# Reading a minibinder's interface with an Ig-like domain

Our starting design is an 88-residue helical minibinder that lies across the strands of an Ig-like domain-containing protein from Haplochromini.

Target sequence: MEVKDGEESIQLPFKSTGDLPDDIRVKWWRDDPEPMVMVHVYQNKSDQPDKQDEEYRGRTETSKKLLETGNLSLTLKHPTVSDTGRYRCRVDSRNIWREKTVLLKVGDQVWPFAHSL

Starting binder: MPLRRVRLSPEIKAFLRNAYEYYREEDGLFRGVSLEEFIEMVEVMVGNYPGNLRAARRAALRYARARGLSREEALSAFYVFEAVLEDL

In silico complex, binder last:
Amino acid sequence: MEVKDGEESIQLPFKSTGDLPDDIRVKWWRDDPEPMVMVHVYQNKSDQPDKQDEEYRGRTETSKKLLETGNLSLTLKHPTVSDTGRYRCRVDSRNIWREKTVLLKVGDQVWPFAHSL
Amino acid sequence: MPLRRVRLSPEIKAFLRNAYEYYREEDGLFRGVSLEEFIEMVEVMVGNYPGNLRAARRAALRYARARGLSREEALSAFYVFEAVLEDL
Repeated sequence: MEVKDGEESIQLPFKSTGDLPDDIRVKWWRDDPEPMVMVHVYQNKSDQPDKQDEEYRGRTETSKKLLETGNLSLTLKHPTVSDTGRYRCRVDSRNIWREKTVLLKVGDQVWPFAHSL
Repeated sequence: MPLRRVRLSPEIKAFLRNAYEYYREEDGLFRGVSLEEFIEMVEVMVGNYPGNLRAARRAALRYARARGLSREEALSAFYVFEAVLEDL
């Protein structure tokens, strides 16, 4: 997916197909470019900001109804070109293992148009 | 060089089966790797965990590539290992 620098927030899409048990763990990484960074961690029924790499702390959230809806999509606030990369999400529990890969490109902010090109 | 292997509980092995079957069915990975070989790889990664995830990632990639796995297979195995590590 491709977005412009200057957006207030974007969503990296991941929707599960069913009821999620309450023992799930959800992790988002950026694994390219190197080095790998931990983008968002949800486990034990809550977000785990201590487990996030510093550059993502305070900039990420998931749905408050993720168990009920299966919406695991990640909201990334104030994206910049440095957020460009390959993002991977894993959701797992005793009985579940699922994964999604999202390619994100953050380009330059769109200039306000003038009257013509 | 012989690598240390840690034996994982039946519950963790069932979890490994779920991940293995997912990658085979959804991504077509590990087609040349039996479940027993997959479990062994993760048991070796646990037994040789260097104490930080960045070093563990490099070691896992080196180990899996030496066994003939693709880069995506090696990364997927590392993510399974990381999930197991949190249960230990």

All the structures and outcomes here are computed predictions; none comes from an experiment.

On binder helix 1, Phe15, Ala19, Tyr22 and Tyr23 gather around target Trp97. Helix 4 rests Tyr79 against target Trp29 and Arg88, while its acidic side chains face a basic patch formed by target Arg25, Lys27, Arg86, Arg88 and Arg90. Helix 3 reaches the target loop carrying Glu34 and Met36.

Each candidate mutates the working design, meaning the best binder so far, and is compared with it.

## 1. D27W/Y79A

Would D27W/Y79A be a gain or a loss for predicted binding?

Result: A large loss. In the working design, binder Tyr79 packs against target Trp29 and Arg88 and hydrogen-bonds to Asp31, while binder Asp27 sits near the similarly charged target Glu99. The candidate cannot be placed reliably. Alanine probably leaves a cavity, and tryptophan may crowd its neighbours, but we cannot separate their effects.

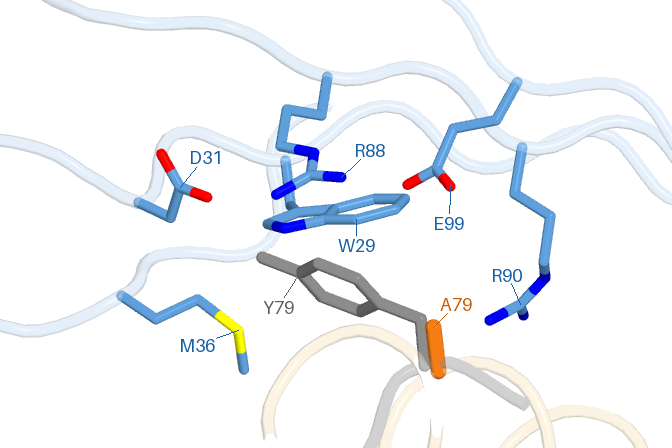
Y79A near target Trp29, Asp31 and Arg88, with the old side chain gray, the new one orange and target residues blue. Throughout, dashed lines are the polar contacts of just the one model drawn; a bond that most other predictions lack is treated as absent in the text.

## 2. Y22G/E82K

Does Y22G/E82K do anything to modelled binding at all?

Result: Yes, it weakens it greatly. Binder Tyr22 lies along target Trp97, Arg98 and Glu99, and binder Glu82 forms salt bridges with target Lys27 and Arg90. After mutation, no dependable complex emerges. Glycine removes the ring and tends to loosen helices, while lysine brings positive charge to a positive patch. Either could be responsible.

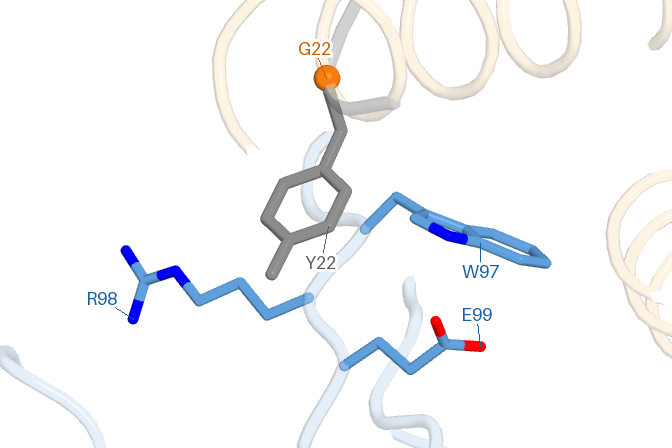
Y22G laid onto the earlier design's pose, beside target Trp97, Arg98 and Glu99.

## 3. F15M

What do you think: does F15M leave the target bound more firmly in the prediction?

Result: Yes, more firmly. On binder helix 1, Phe15 touches target Asp92 and Trp97, whereas methionine keeps only Trp97. Elsewhere, binder Tyr79 gains packing against target Asp31 but loses its backbone hydrogen bond to Arg90, and binder Arg57 leaves target Met36. These contacts do not readily explain the gain, though a flexible side chain may fit better. F15M is carried forward.

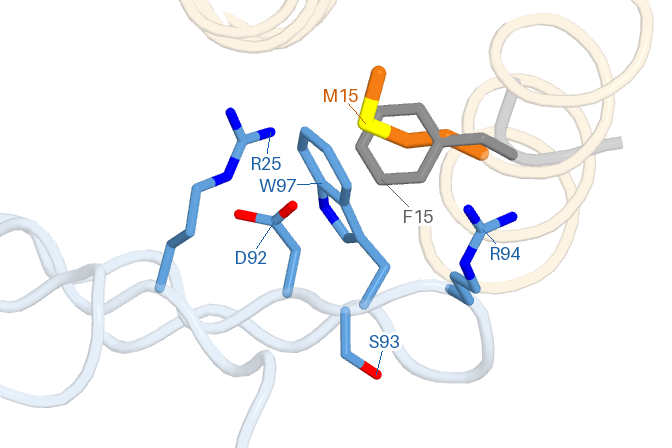
F15M beside target Asp92 and Trp97.

## 4. A19K/R54V

Can you tell me whether A19K/R54V makes this a weaker binder?

Result: Yes, a far weaker one by prediction. Binder Ala19 nestles against target Trp97, while binder Arg54, on helix 3, has no lasting target contact. The candidate's position on the target is uncertain. A long, charged lysine plausibly cannot fit where a methyl group meets the ring, although R54V may also contribute.

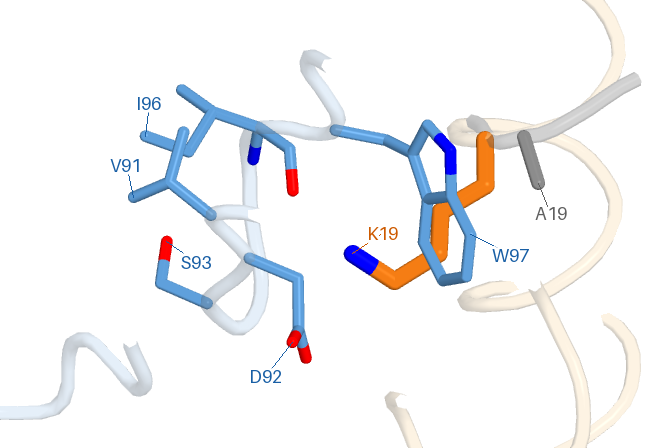
A19K superimposed on the earlier design's pose, near target Asp92, Ile96 and Trp97.

## 5. R54D/E86K

Is the R54D/E86K candidate predicted to bind more strongly?

Result: No, it appears to bind much more weakly. Binder Glu86, on helix 4, pairs with target Arg25, Lys27 and Arg90; binder Arg54 has no regular partner. With both charges reversed, no convincing arrangement is found. Repulsion between the new lysine and the basic patch is a likely cause, though neither mutation is tested alone.

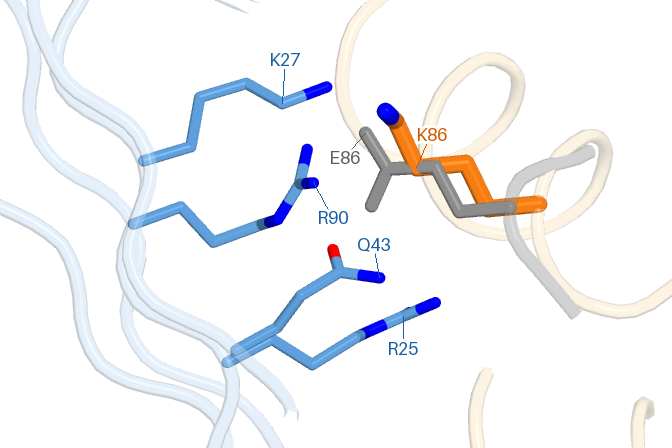
E86K with target Arg25, Lys27 and Arg90.

## 6. Y79M/E86D

Does Y79M/E86D weaken or strengthen the computed association?

Result: It strengthens it. Binder Tyr79 hydrogen-bonds to target Trp29 and Asp31. Methionine gives up those bonds, packs against target Trp29 and Arg90, and restores the backbone hydrogen bond to Arg90. The shorter binder Asp86 loses target Arg90 but still pairs with Arg25 and Lys27.

Binder Arg54, Arg57 and Ser76 also pick up contacts with target Asp53, Met36 and Arg88, respectively. Perhaps the slimmer side chains let the helices settle more comfortably. Both mutations enter the working design, and the credit belongs to the pair.

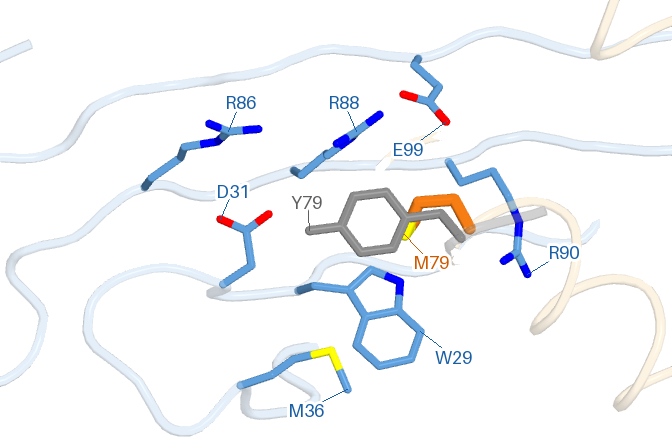
Y79M among target Trp29, Asp31, Arg88 and Arg90.

## 7. L53F/D87S

Would L53F/D87S be a gain or a loss for binding?

Result: A predicted gain. On binder helix 3, Leu53 only grazes target Trp29 and Met36, whereas phenylalanine rests against Trp29. At binder position 87, a salt bridge to target Arg25 becomes a hydrogen bond. Binder Asp86 adds a backbone hydrogen bond to that arginine, and binder Arg54 loses target Asp53. Better aromatic packing is a reasonable explanation, but serine may help too. We keep both.

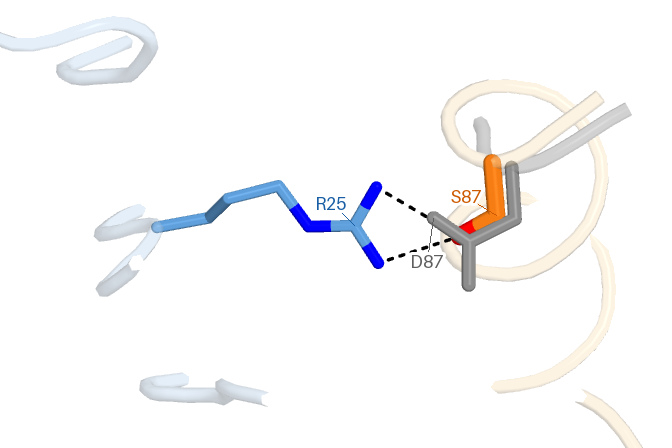
D87S beside target Arg25.

## 8. M79R/E82Q

Does M79R/E82Q change predicted binding at all?

Result: Yes, it weakens it sharply. Binder Met79 sits among target Trp29, Met36, Arg88 and Arg90, and binder Glu82 pairs with target Lys27 and Arg90. The candidate has no trustworthy placement. Adding a positive charge while removing a negative one probably spoils helix 4's match to this basic surface.

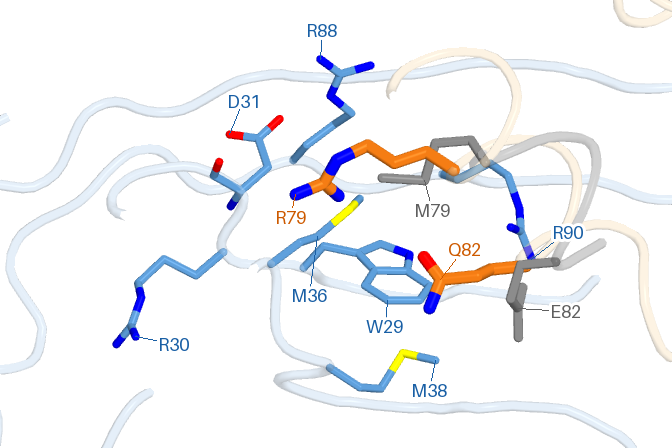
M79R/E82Q laid onto the earlier design's pose, near target Trp29, Met36, Arg88 and Arg90.

## 9. A83S

I'd like your view: does A83S hold the target more firmly than the working design does?

Result: No, less firmly, as modelled. Binder Ala83, on helix 4, touches target Trp97 and makes a backbone hydrogen bond to Arg25. Serine retains these contacts and adds hydrogen bonds to target Arg25 and Asp92, so contacts alone do not explain the loss. Taking a hydroxyl out of water may cost more than its new bonds repay.

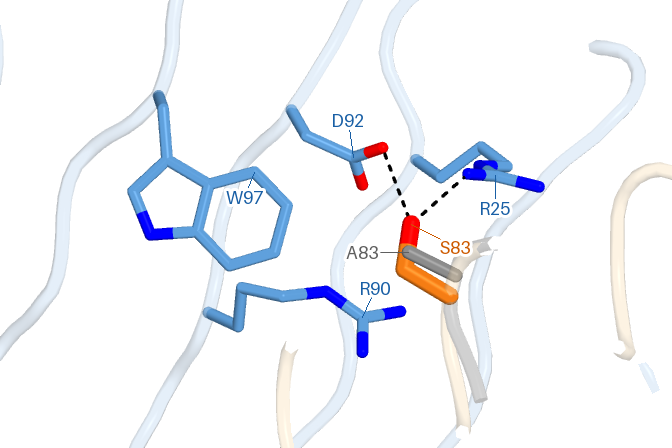
A83S among target Arg25, Asp92 and Trp97.

## 10. D27Q/A83S

Would you say D27Q/A83S makes this a weaker binder?

Result: Not weaker, just about equivalent in the prediction. Binder Ser83 makes the same contacts as in candidate 9. On helix 1, binder Asp27 gives way to a neutral glutamine that merely brushes target Glu99. Since A83S alone is a loss, D27Q seems to compensate, perhaps by easing repulsion between the acids. Neither mutation is kept.

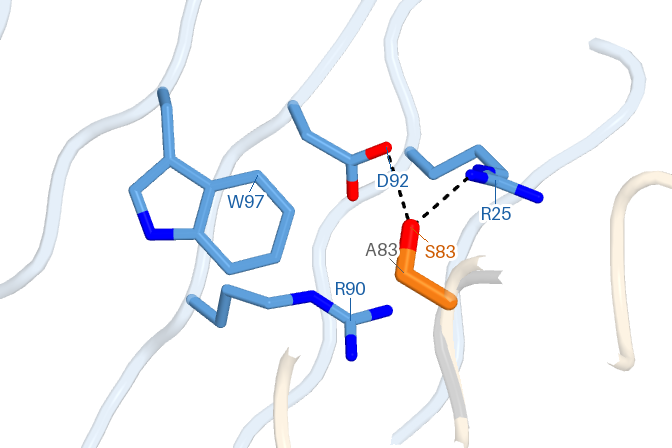
A83S with target Arg25, Arg90, Asp92 and Trp97.

## 11. E11Q

Is the E11Q candidate predicted to bind the target more strongly?

Result: No, it appears to bind far more weakly. In the working design, Glu11 on helix 1 forms a salt bridge with Arg94 in a target loop. Glutamine has a similar size but no charge, and the complex becomes uncertain. The charge may matter, although this contact hardly explains so large a drop.

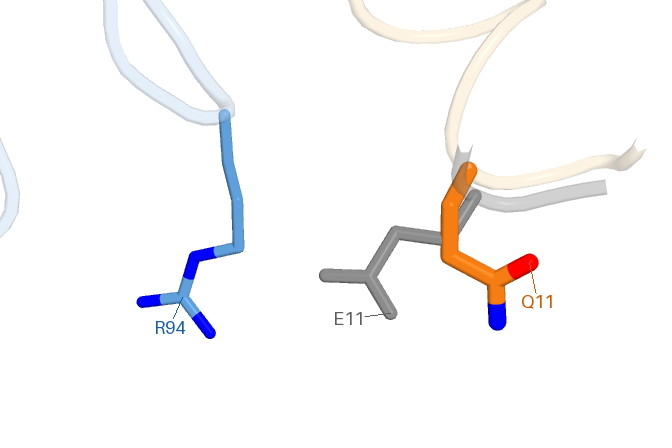
E11Q beside target Arg94.

## 12. K13R

Does K13R weaken or strengthen the modelled association?

Result: It does neither. Binder position 13, on helix 1, makes no consistent target contact as lysine or arginine, and its charge is preserved. Notice that the bridge from binder Glu11 to target Arg94 disappears without evident cost, which cautions us against blaming candidate 11 on that bridge alone. The working design keeps Lys13.

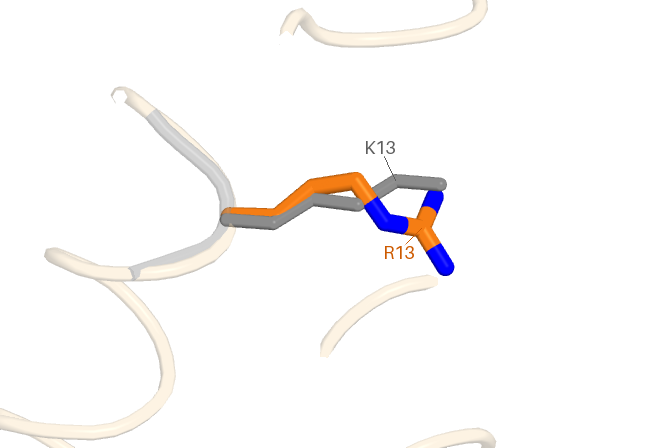
K13R, with no target residue near enough to be drawn.

## 13. Y23L/E72Q

Would Y23L/E72Q be a gain or a loss for computed binding?

Result: A heavy loss. Binder Tyr23 both packs against and hydrogen-bonds to target Trp97 and Glu99, while binder Glu72 pairs with target Arg86 and Arg88. The candidate finds no well-defined seat. Leucine lacks the ring and hydroxyl, and glutamine lacks the charge, so helices 1 and 4 may both lose support.

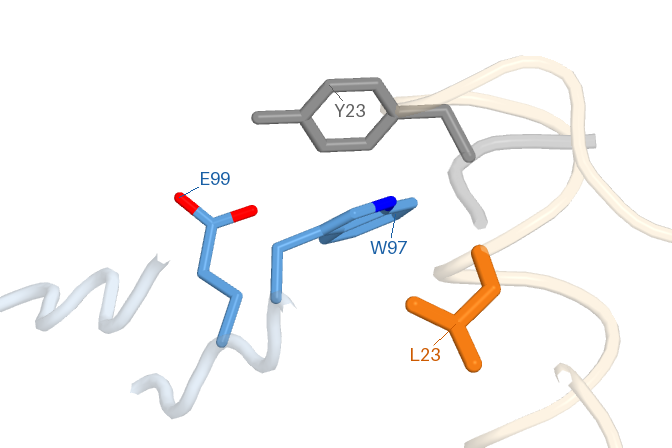
Y23L beside target Trp97 and Glu99.

## 14. Y23R

Does Y23R do anything to binding?

Result: Yes, it is predicted to weaken it. Binder Arg23 forms a salt bridge with target Glu99, but gives up tyrosine's contacts with target Trp97 and approaches the target's positive Arg88. Among other shifts, binder Phe53 moves from target Trp29 to Met36 and Met38. The new charge pair apparently cannot replace the aromatic contact, and the binder keeps Tyr23.

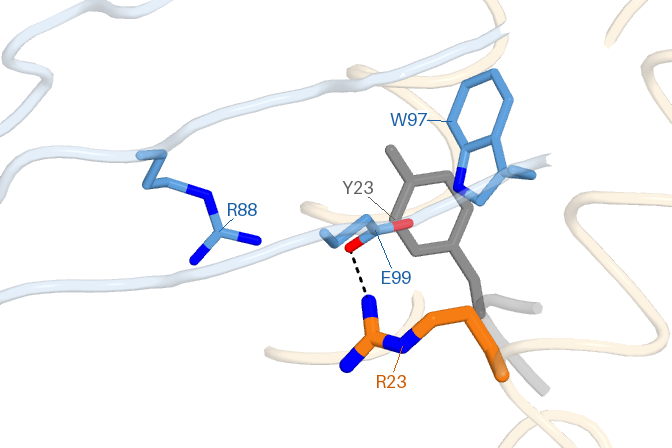
Y23R among target Arg88, Trp97 and Glu99.

## 15. Y22L

What is your guess: does Y22L leave the target more firmly bound?

Result: No, far less firmly, according to the prediction. Binder Tyr22 covers the target strand from Trp97 to Glu99 and hydrogen-bonds to the backbone of Glu99. With leucine, the binder cannot be positioned with confidence. Hydrophobicity alone seems insufficient: the flat ring, the hydroxyl or both probably matter, which also fits the glycine in candidate 2.

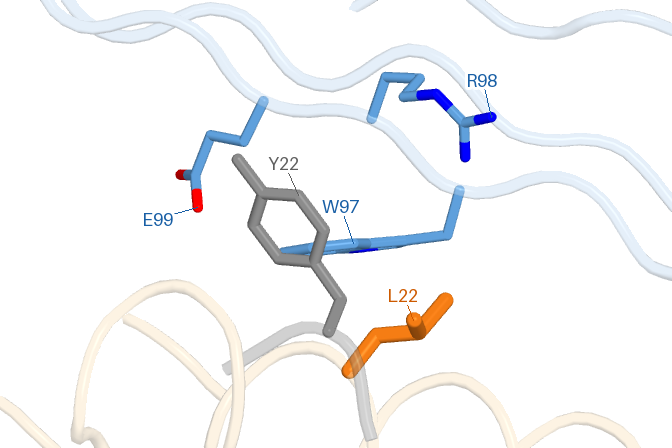
Y22L alongside target Trp97, Arg98 and Glu99.

## 16. R57K

Can you tell me whether R57K makes the binder weaker?

Result: Yes, much weaker, as computed. Binder Arg57, on helix 3, lies against target Met36 and hydrogen-bonds to its backbone. Lysine keeps the packing but loses the bond. Binder Phe78 also parts from target Trp29, and binder Met79 from target Arg88. Because the charge is unchanged, arginine's reach and hydrogen-bonding geometry are probably what count.

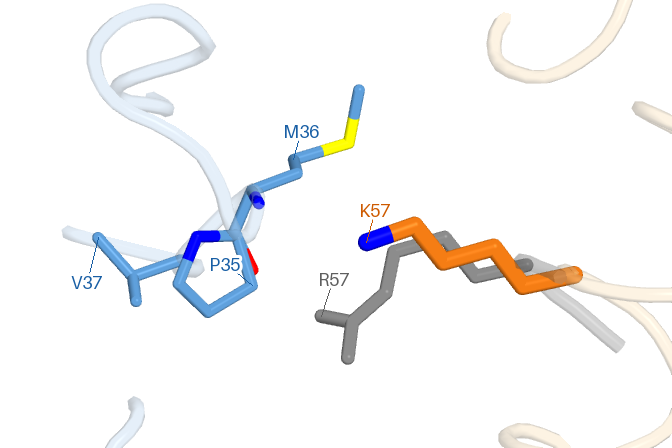
R57K beside target Pro35, Met36 and Val37.

## 17. A56G/A83S

Is the A56G/A83S candidate predicted to bind more strongly?

Result: No, it appears to bind far more weakly. Binder Ala56 has no persistent target contact, binder Ala83 touches target Trp97, and the candidate yields no reliable complex. The loss exceeds that of A83S alone, suggesting that glycine adds harm, perhaps by destabilising helix 3.

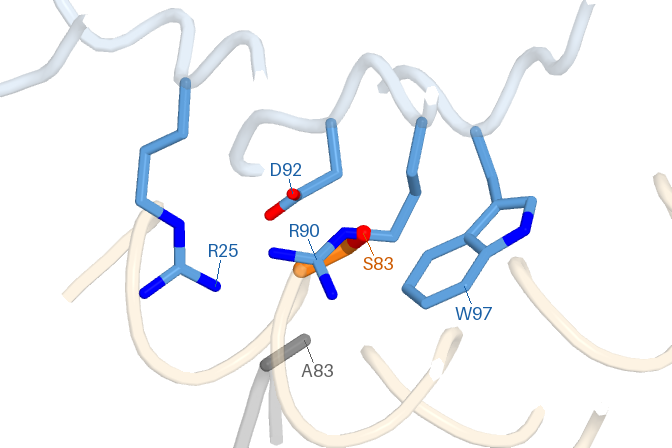
A83S superimposed on the earlier design's pose, near target Arg25, Asp92 and Trp97.

## What this target wants from a binder

The best design is candidate 7, which carries F15M/L53F/Y79M/E86D/D87S. Its interface is confidently modelled, and it is predicted to bind far better than the starting design.

Final binder: MPLRRVRLSPEIKAMLRNAYEYYREEDGLFRGVSLEEFIEMVEVMVGNYPGNFRAARRAALRYARARGLSREEALSAFMVFEAVLDSL

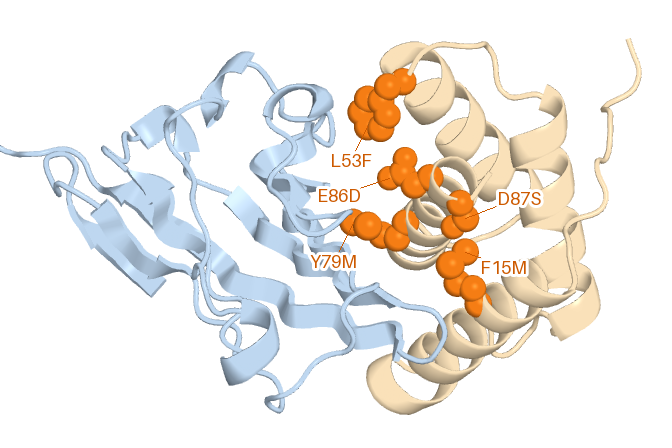
The final complex, with the target pale blue, the binder pale orange and side chains that differ from the start as orange spheres.

Around target Trp97, the predictions favor close packing: methionine at binder position 15, tyrosines at 22 and 23, and alanine at 83 and probably 19. Around target Trp29, they favor hydrophobic side chains, binder Phe53 and Met79, although each arrives with a companion mutation. At the backbone of target Met36, they prefer binder Arg57 to lysine.

Facing the target's basic patch, the favored designs have acids at binder positions 72, 82 and 86, while serine serves at 87; all of this evidence comes from paired mutations. Binder Glu11 is also preferred to glutamine, for less clear reasons, and a neutral glutamine at binder position 27 may help beside target Glu99.

The predictions argue against pointing positive charges at the basic patch, replacing the tyrosines of helix 1, putting polar side chains where alanines meet target Trp97 and, more tentatively, introducing glycine into helices. They favor a snug fit with complementary charge over simply adding hydrogen bonds.